The target is a bacterial YdhG-like domain-containing protein.

Target sequence: MKKAKKETTLRQQKAGPRAKKADGESAVLAQIAAMPGPDRAIGERLHAIIKANAPALSPRLWYGMPAYAKDGKIVCFFQSAQRFKTRYATFGFMHQANLDEGAMWPTAFALKELTAAEEAKIGALVKKAVS

Starting binder sequence: QSYSSKIVIRTEETEDGYYIYVYVESDDLGSREVILVAASRADKDDFDEAANKLMDKVIDKAHKLGVTNFQLMPDQDVQ

Structure prediction before any mutation:
């Protein structure tokens, strides 16, 4: 006689795996919210900065990373330090980002924290990246 | 640890969809060594879900093996 215990099978609503289809932003925010300590704080601020300065970018989860796309192509992404076991978080730009200027331009930053100066710099860069 | 590792992502488009490969490679002592690899198939419609799950699997394995400093390098040709 076996009996199915269903008292916990009704875990939650049915949404779970639909985040990327219903709302890419929701999937990104859920991933950021699951990050510990400093990574979560950086991820939350980056998300807000990108929404404010590059609203044409669509958030999506890309190989488990918060990422921001234009016309289906990733422009920039965020790697948490804890998840990737690094000394710093990384904010990186893909080759589609329109950052070419002279003989040198950024492709990534190591981030340990964000101050107002860094936030302003990142805002200008993401605005340029999508231009 | 005096070496670093990197995540390498490769995709292959086929008639049936895509194959996705995620490697963790060490560059210890100047030689490339694959520490772990995982692969998945995906249709166009579930590509993102397959990619996300595959990376989660790789991350979990890397953590259990004690691998550190394994990040995706910017400007890789990745889908």
């Amino acid at each position: 006689m076996k009996k199915a215990k269903k008292e916990t099978t009704l875990r939650q609503q049915k949404a779970g795996p639909r985040a990327k289809k219903a709302d890419g932003e929701s999937a990104v925010l859920a991933q950021i919210a699951a990050m510990p300590g400093p990574d979560r704080a950086i991820g939350e601020r980056l998300h807000a900065i990108i929404k404010a300065n590059a609203p044409a970018l669509s958030p999506r989860l890309w190989y488990g990373m918060p990422a921001y796309a234009k016309d289906g192509k990733i422009v920039c992404f965020f790697q948490s330090a804890q998840r990737f076991k690094t000394r710093y978080a990384t904010f990186g730009f893909m080759h589609q980002a329109n950052l070419d200027e002279g003989a040198m331009w950024p492709t990534a930053f190591a981030l340990k924290e964000l101050t107002a100066a860094e936030e302003a710099k990142i805002g200008a860069l993401v605005k340029k990246a999508v231009s | 640890q005096s070496y670093s590792s990197k995540i390498v992502i490769r995709t292959e488009e086929t008639e049936d969809g895509y194959y996705i490969y995620v490697y963790v490679e060490s560059d210890d002592l100047g030689s490339r060594e694959v520490i772990l690899v995982a692969a998945s198939r995906a249709d166009k419609d579930d590509f993102d879900e397959a990619a996300n799950k595959l990376m989660d699997k790789v991350i979990d394995k890397a953590h259990k093996l004690g691998v550190t400093n394994f990040q995706l390098m910017p400007d890789q040709d990745v889908q």

All structures and binding effects described here are computed rather than measured.

## Candidate 1

Problem: What happens when the binder's Thr68 goes to Gln and Phe70 to Leu?

Solution: Predicted affinity increases, and this becomes the running best. Leu70, in strand 4, keeps the backbone hydrogen bond and packing with target Phe84 but leaves target Lys85, which loop residue Gln68 only grazes. These thinner contacts do not explain the gain.

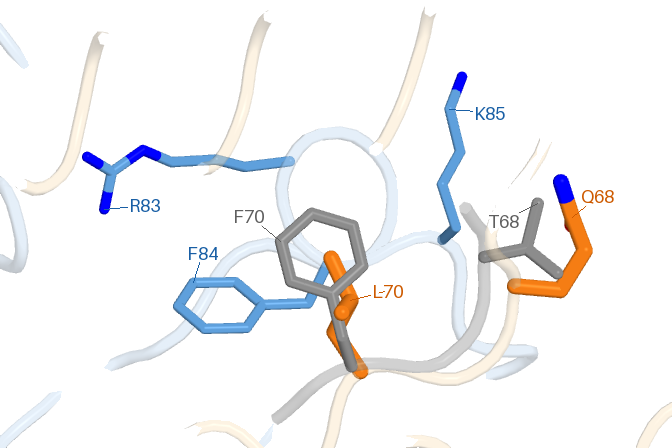
Phe70 to Leu and Thr68 to Gln near target Arg83, Phe84 and Lys85, with old side chains gray, new ones orange and the target blue. These views use one predicted model apiece and draw its polar contacts as dashes; some don't hold up in repeat predictions, and the text doesn't count them.

## Candidate 2

Problem: How does the running best respond to Ala51 to Ile with Leu70 to Ile?

Solution: Predicted affinity is far lower. Ile51, in helix 1, still meets target Tyr63, and Ile70 still meets target Phe84. However, the binder shifts, and its Ile7 and Ile20 lose those aromatic partners. Either branched replacement may fit awkwardly.

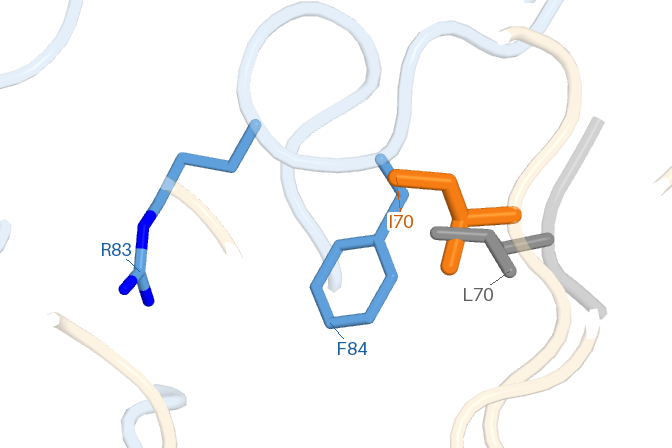
Leu70 to Ile beside target Arg83 and Phe84.

## Candidate 3

Problem: What follows from Ile7 to Ala and Ile9 to Ala in strand 1?

Solution: This is a much poorer predicted binder. Ala7 loses target Phe84, Ala9 stays against target Tyr63, and the pose moves. Methyl groups probably cover these rings too sparsely.

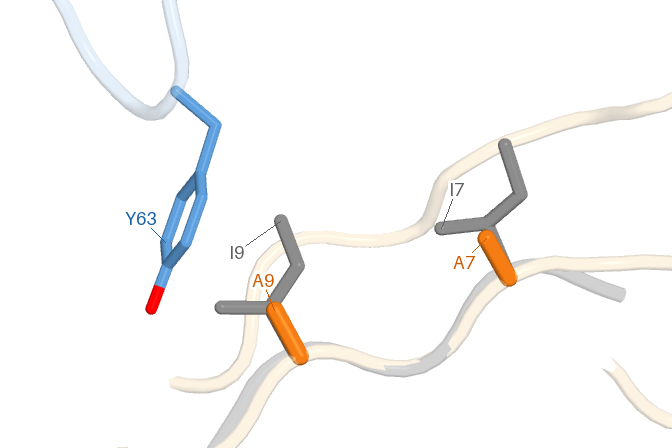
Ile7 to Ala and Ile9 to Ala with target Tyr63, the old binder overlaid on the new pose.

## Candidate 4

Problem: What is the effect of Asp56 to Glu with Asn69 to Asp?

Solution: Predicted affinity decreases. Asp56, in helix 1, forms a salt bridge with target Arg83, which the longer Glu hardly reaches. Loop residue 69 keeps its backbone hydrogen bond to target Lys85. The lost bridge is the likelier cause, suggesting that geometry matters alongside charge.

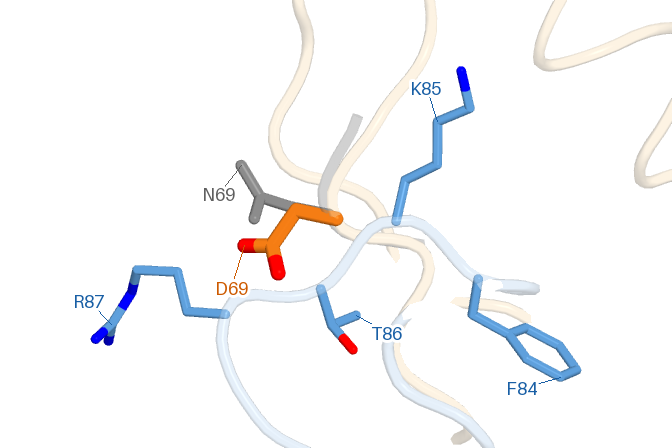
Asn69 to Asp beside target Phe84, Lys85, Thr86 and Arg87.

## Candidate 5

Problem: How does His63 to Gln fare with Gln71 to Trp?

Solution: The pair is predicted to diminish binding. His63, in helix 1, hydrogen-bonds to the backbone of target Arg83 and lies against it and Lys85, whereas Gln only brushes Lys85. Trp71, in strand 4, makes fuller contact with target Thr86 and Tyr88, apparently without compensating.

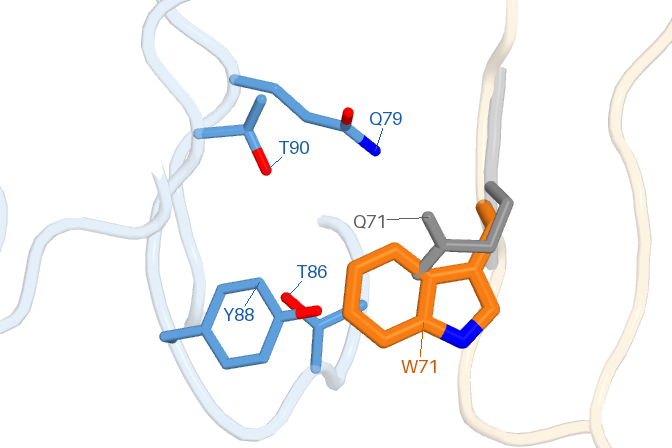
Gln71 to Trp among target Gln79, Thr86, Tyr88 and Thr90.

## Candidate 6

Problem: What do Asp45 to Asn and Leu70 to Phe do?

Solution: Predicted affinity is essentially unchanged, and the running best stays. Loop position 45 has no lasting target contact in either form. Phe70 retains target Phe84 and regains Lys85, so this site seems to accept either Leu or Phe.

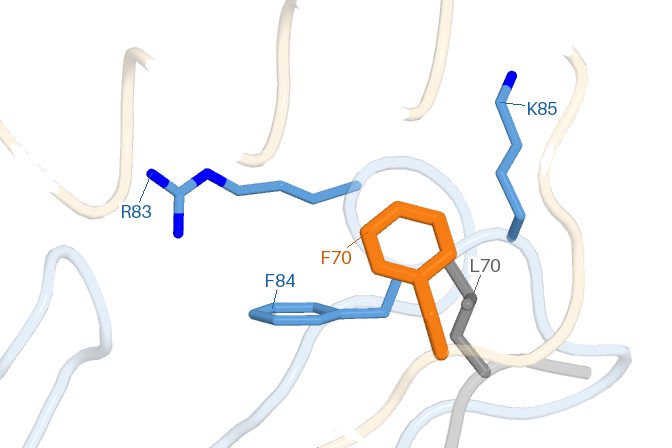
Leu70 to Phe beside target Arg83, Phe84 and Lys85.

## Candidate 7

Problem: What comes of Asn52 to Ser with Pro74 to Phe?

Solution: Predicted affinity holds about level, and neither replacement is kept. In a shifted pose, Ser52 in helix 1 loses Asn's hydrogen bonds to the backbone of target Tyr63 and Gly64. Phe74, in strand 4, trades target Phe77 for Trp62 and Met94. A loss and a gain may cancel.

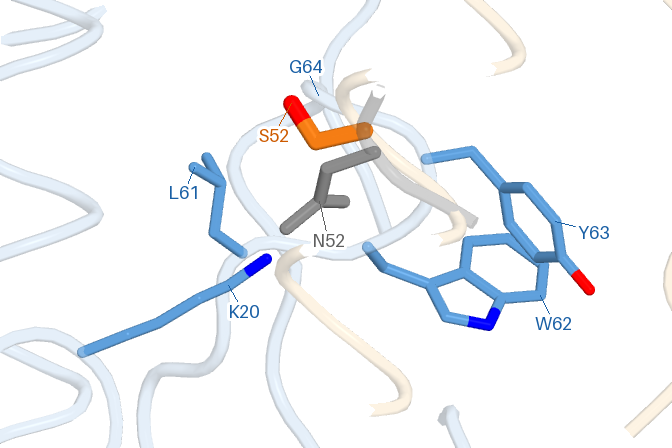
Asn52 to Ser near target Leu61, Trp62, Tyr63 and Gly64.

## Candidate 8

Problem: How do Ile9 to Leu and Asp48 to Tyr affect the design?

Solution: Predicted affinity is lower. The binder shifts, and Leu9 touches target Trp62 as well as Tyr63. Tyr48, in helix 1, swaps a salt bridge with target Arg60 for a hydrogen bond and packing, plausibly a poorer match for a positive charge.

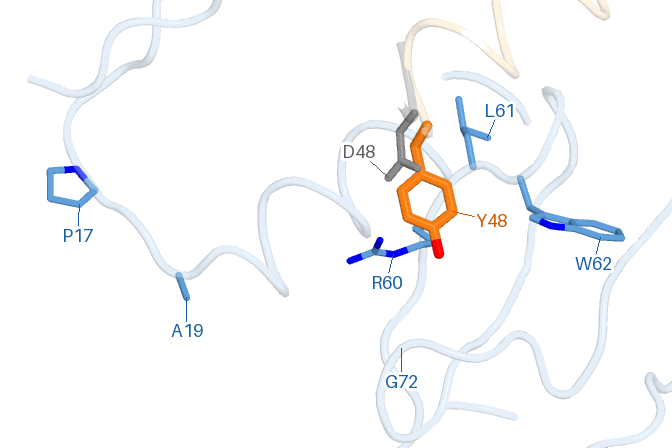
Asp48 to Tyr near target Arg60, Leu61 and Trp62.

## Candidate 9

Problem: What if Asn52 goes to Glu and Leu70 to Phe?

Solution: Predicted affinity decreases sharply. Glu52 hydrogen-bonds to target Gln31 instead of the Tyr63 and Gly64 backbone, and the displaced binder's His63 loses target Arg83. Phe70 keeps target Phe84 and is tolerated in candidate 6, which points to Glu52. Unlike Asn or Ser, its charged side chain cannot donate hydrogen bonds.

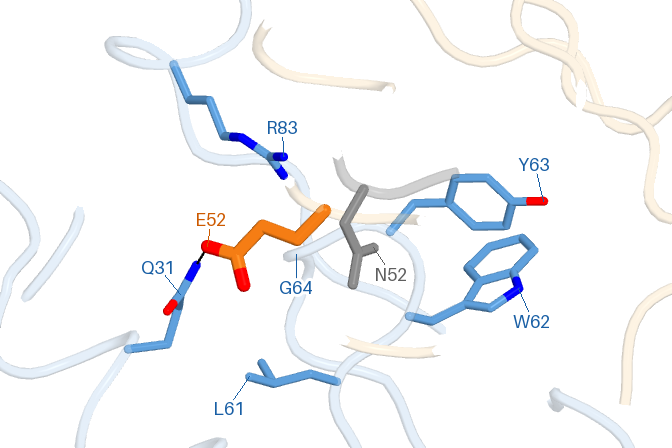
Asn52 to Glu near target Gln31, Tyr63, Gly64 and Arg83.

## Candidate 10

Problem: What results from Ile20 to Leu with Gln68 to Trp?

Solution: The result is a poorer predicted binder. Leu20, in strand 2, still meets target Tyr63, and Trp68 leans on target Lys85. Either new shape may drive the accompanying shift, which breaks the hydrogen bonds from binder Asn52 and His63 to the target backbone.

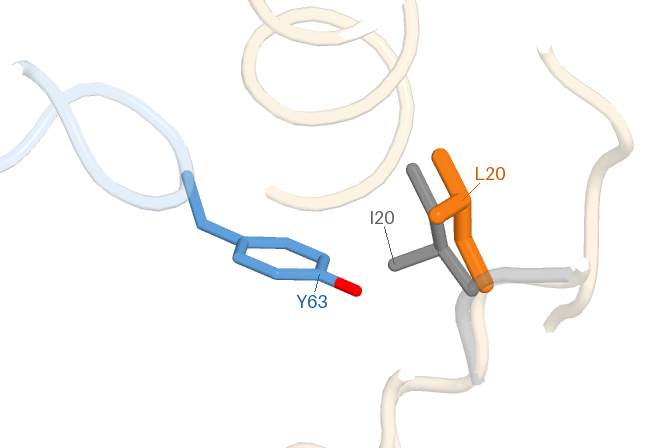
Ile20 to Leu beside target Tyr63, the old binder overlaid on the new pose.

## Candidate 11

Problem: How does Asn69 to Arg perform with Gln79 to Met?

Solution: Predicted affinity scarcely changes, so the running best stands. Arg69 keeps the backbone bond to target Lys85 and rests against target Arg87 despite their like charges. The backbone of terminal Met79 bonds to target Arg60 and Trp62 instead of Trp62 and Tyr63. Reliance on backbone bonds may explain the tolerance.

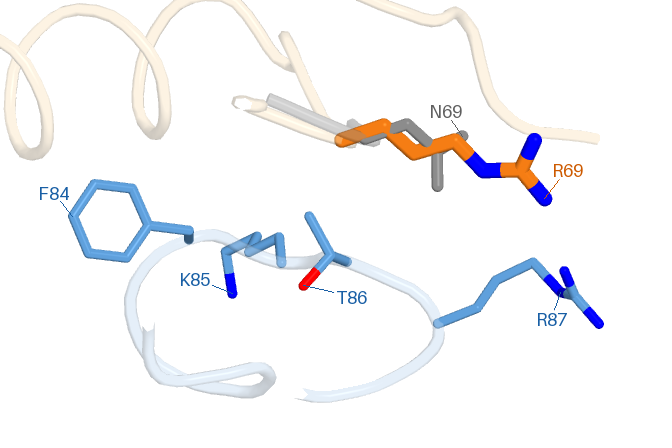
Asn69 to Arg beside target Phe84, Lys85, Thr86 and Arg87.

## Candidate 12

Problem: What do Asp48 to Tyr and Ala51 to Val do together?

Solution: They are predicted to diminish binding. Tyr48 leaves target Arg60 for Trp62 and Tyr63, while Val51 remains against Tyr63 in a shifted pose. The missing salt bridge is again a suspect, though extra bulk at 51 may contribute.

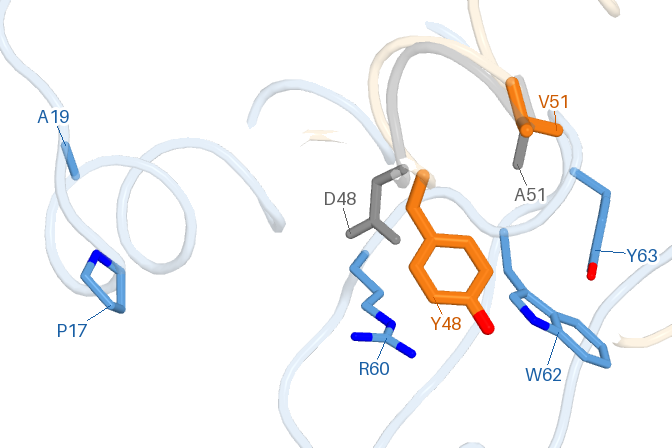
Asp48 to Tyr and Ala51 to Val near target Arg60, Trp62 and Tyr63.

## Candidate 13

Problem: What happens with Ile9 to Leu and Ala51 to Ser?

Solution: Predicted affinity decreases. Leu9 adds contact with target Trp62, and Ser51 adds a hydrogen bond to the backbone of target Tyr63. Yet the binder moves, and its Asn52 loses the Tyr63 and Gly64 backbone. The new contacts seem not to repay that disturbance.

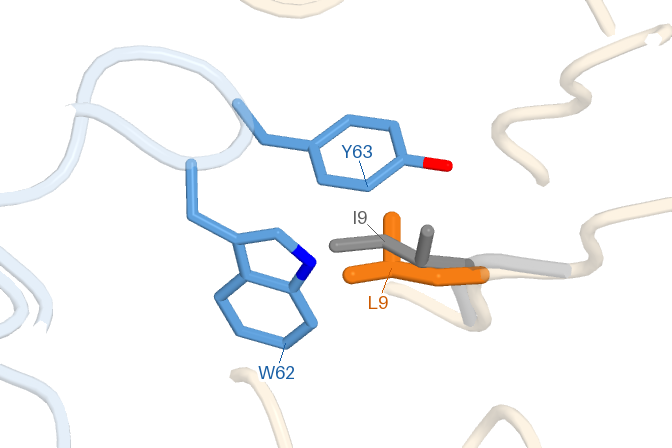
Ile9 to Leu with target Trp62 and Tyr63, the old binder overlaid on the new pose.

## Candidate 14

Problem: What is the effect of Ile9 to Val with His63 to Tyr?

Solution: Predicted affinity is much lower. Val9 meets target Trp62 and Tyr63 in an altered pose. The binder's new Tyr63 touches target Lys85 but loses Arg83. Like Gln, it misses histidine's hydrogen bond, a possible shared weakness.

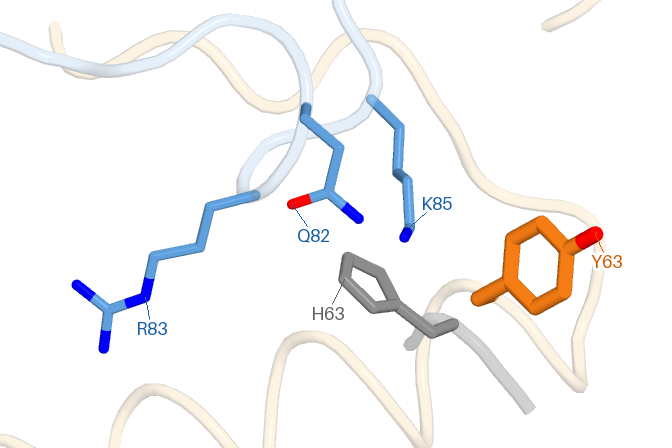
His63 to Tyr near target Gln82, Arg83 and Lys85.

## Candidate 15

Problem: What comes of Leu29 to Arg with Pro74 to Phe?

Solution: The pair is predicted to boost binding and becomes the running best. Loop position 29 makes no stable target contact before or after. As the pose shifts, Phe74 again exchanges target Phe77 for Trp62 and Met94, hydrophobic partners suited to its ring. This fits a gain masked by Ser52 in candidate 7, although Arg29 could also contribute.

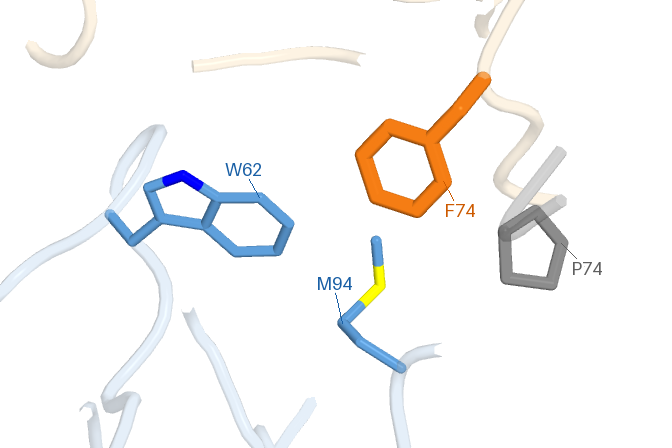
Pro74 to Phe with target Trp62 and Met94, the old binder overlaid on the new pose.

## Candidate 16

Problem: How does the running best respond to Ala51 to Ser with Asp56 to Asn?

Solution: Predicted affinity is lower. Ser51 stays against target Tyr63 as the pose shifts, while neutral Asn56 reduces the salt bridge with target Arg83 to a hydrogen bond. Weaker charge pairing or added polarity beside the ring could be responsible.

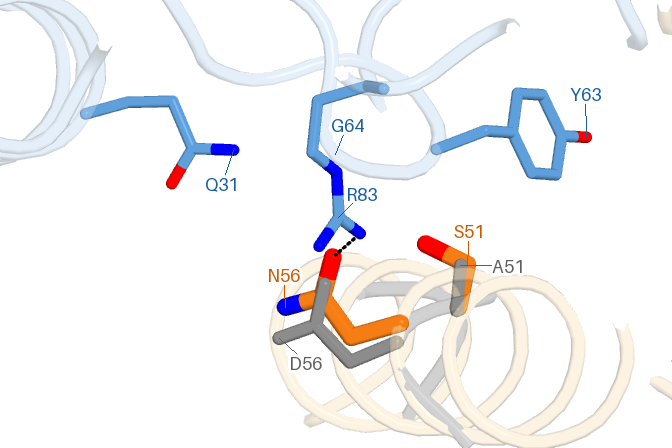
Asp56 to Asn and Ala51 to Ser near target Tyr63, Gly64 and Arg83, the old binder overlaid on the new pose.

## Candidate 17

Problem: What follows from Ser40 to Tyr with Asn69 to Ser?

Solution: This is a far poorer predicted binder. Beforehand, Ser40 in strand 3 skims target Thr9, and Asn69 bonds through its backbone to target Lys85. The candidate cannot be placed reliably on the target, so contacts offer no explanation.

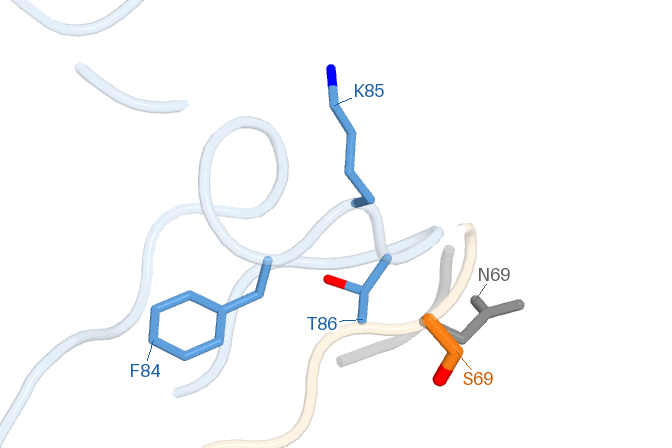
Asn69 to Ser near target Phe84, Lys85 and Thr86, the candidate overlaid on the earlier design's pose.

## What the target wants

Candidate 15 is the best overall, carrying Leu29 to Arg, Thr68 to Gln, Phe70 to Leu and Pro74 to Phe. Its predicted affinity is far higher than the starting binder's, and its interface is modelled with confidence.

Final binder sequence: QSYSSKIVIRTEETEDGYYIYVYVESDDRGSREVILVAASRADKDDFDEAANKLMDKVIDKAHKLGVQNLQLMFDQDVQ

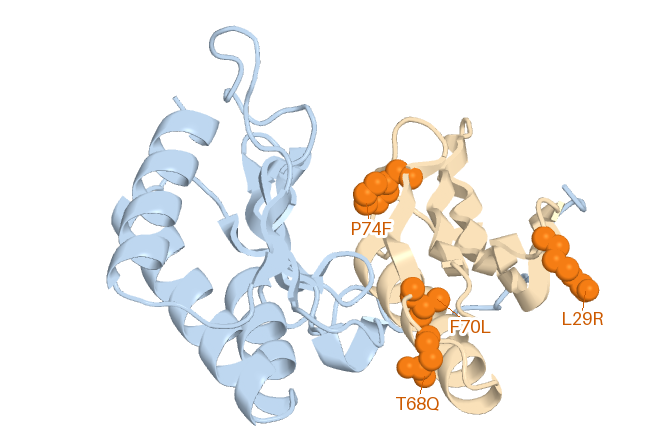
The final complex, with the target pale blue, the binder pale orange and side chains that differ from the start as orange spheres.

Because replacements come in pairs, individual preferences are inferences. The predictions favor hydrophobic cover for the target's rings: binder Ile9, Phe47, Ala51 and Met55 around Tyr63, Ile7 and Leu or Phe at 70 against Phe84, and Phe74 against Trp62 and Met94.

They also favor precisely placed polar groups. Binder Asp48 and Asp56 pair with target Arg60 and Arg83, Asn52 and His63 hydrogen-bond to the target backbone, and the backbone of positions 69 and 70 bonds to target Lys85 and Phe84.

The predictions argue against trimming or reshaping Ile9, making Ala51 larger or polar, giving up either salt bridge, putting Glu at 52 or replacing His63. Added contacts seldom appear to make up for disturbing this arrangement.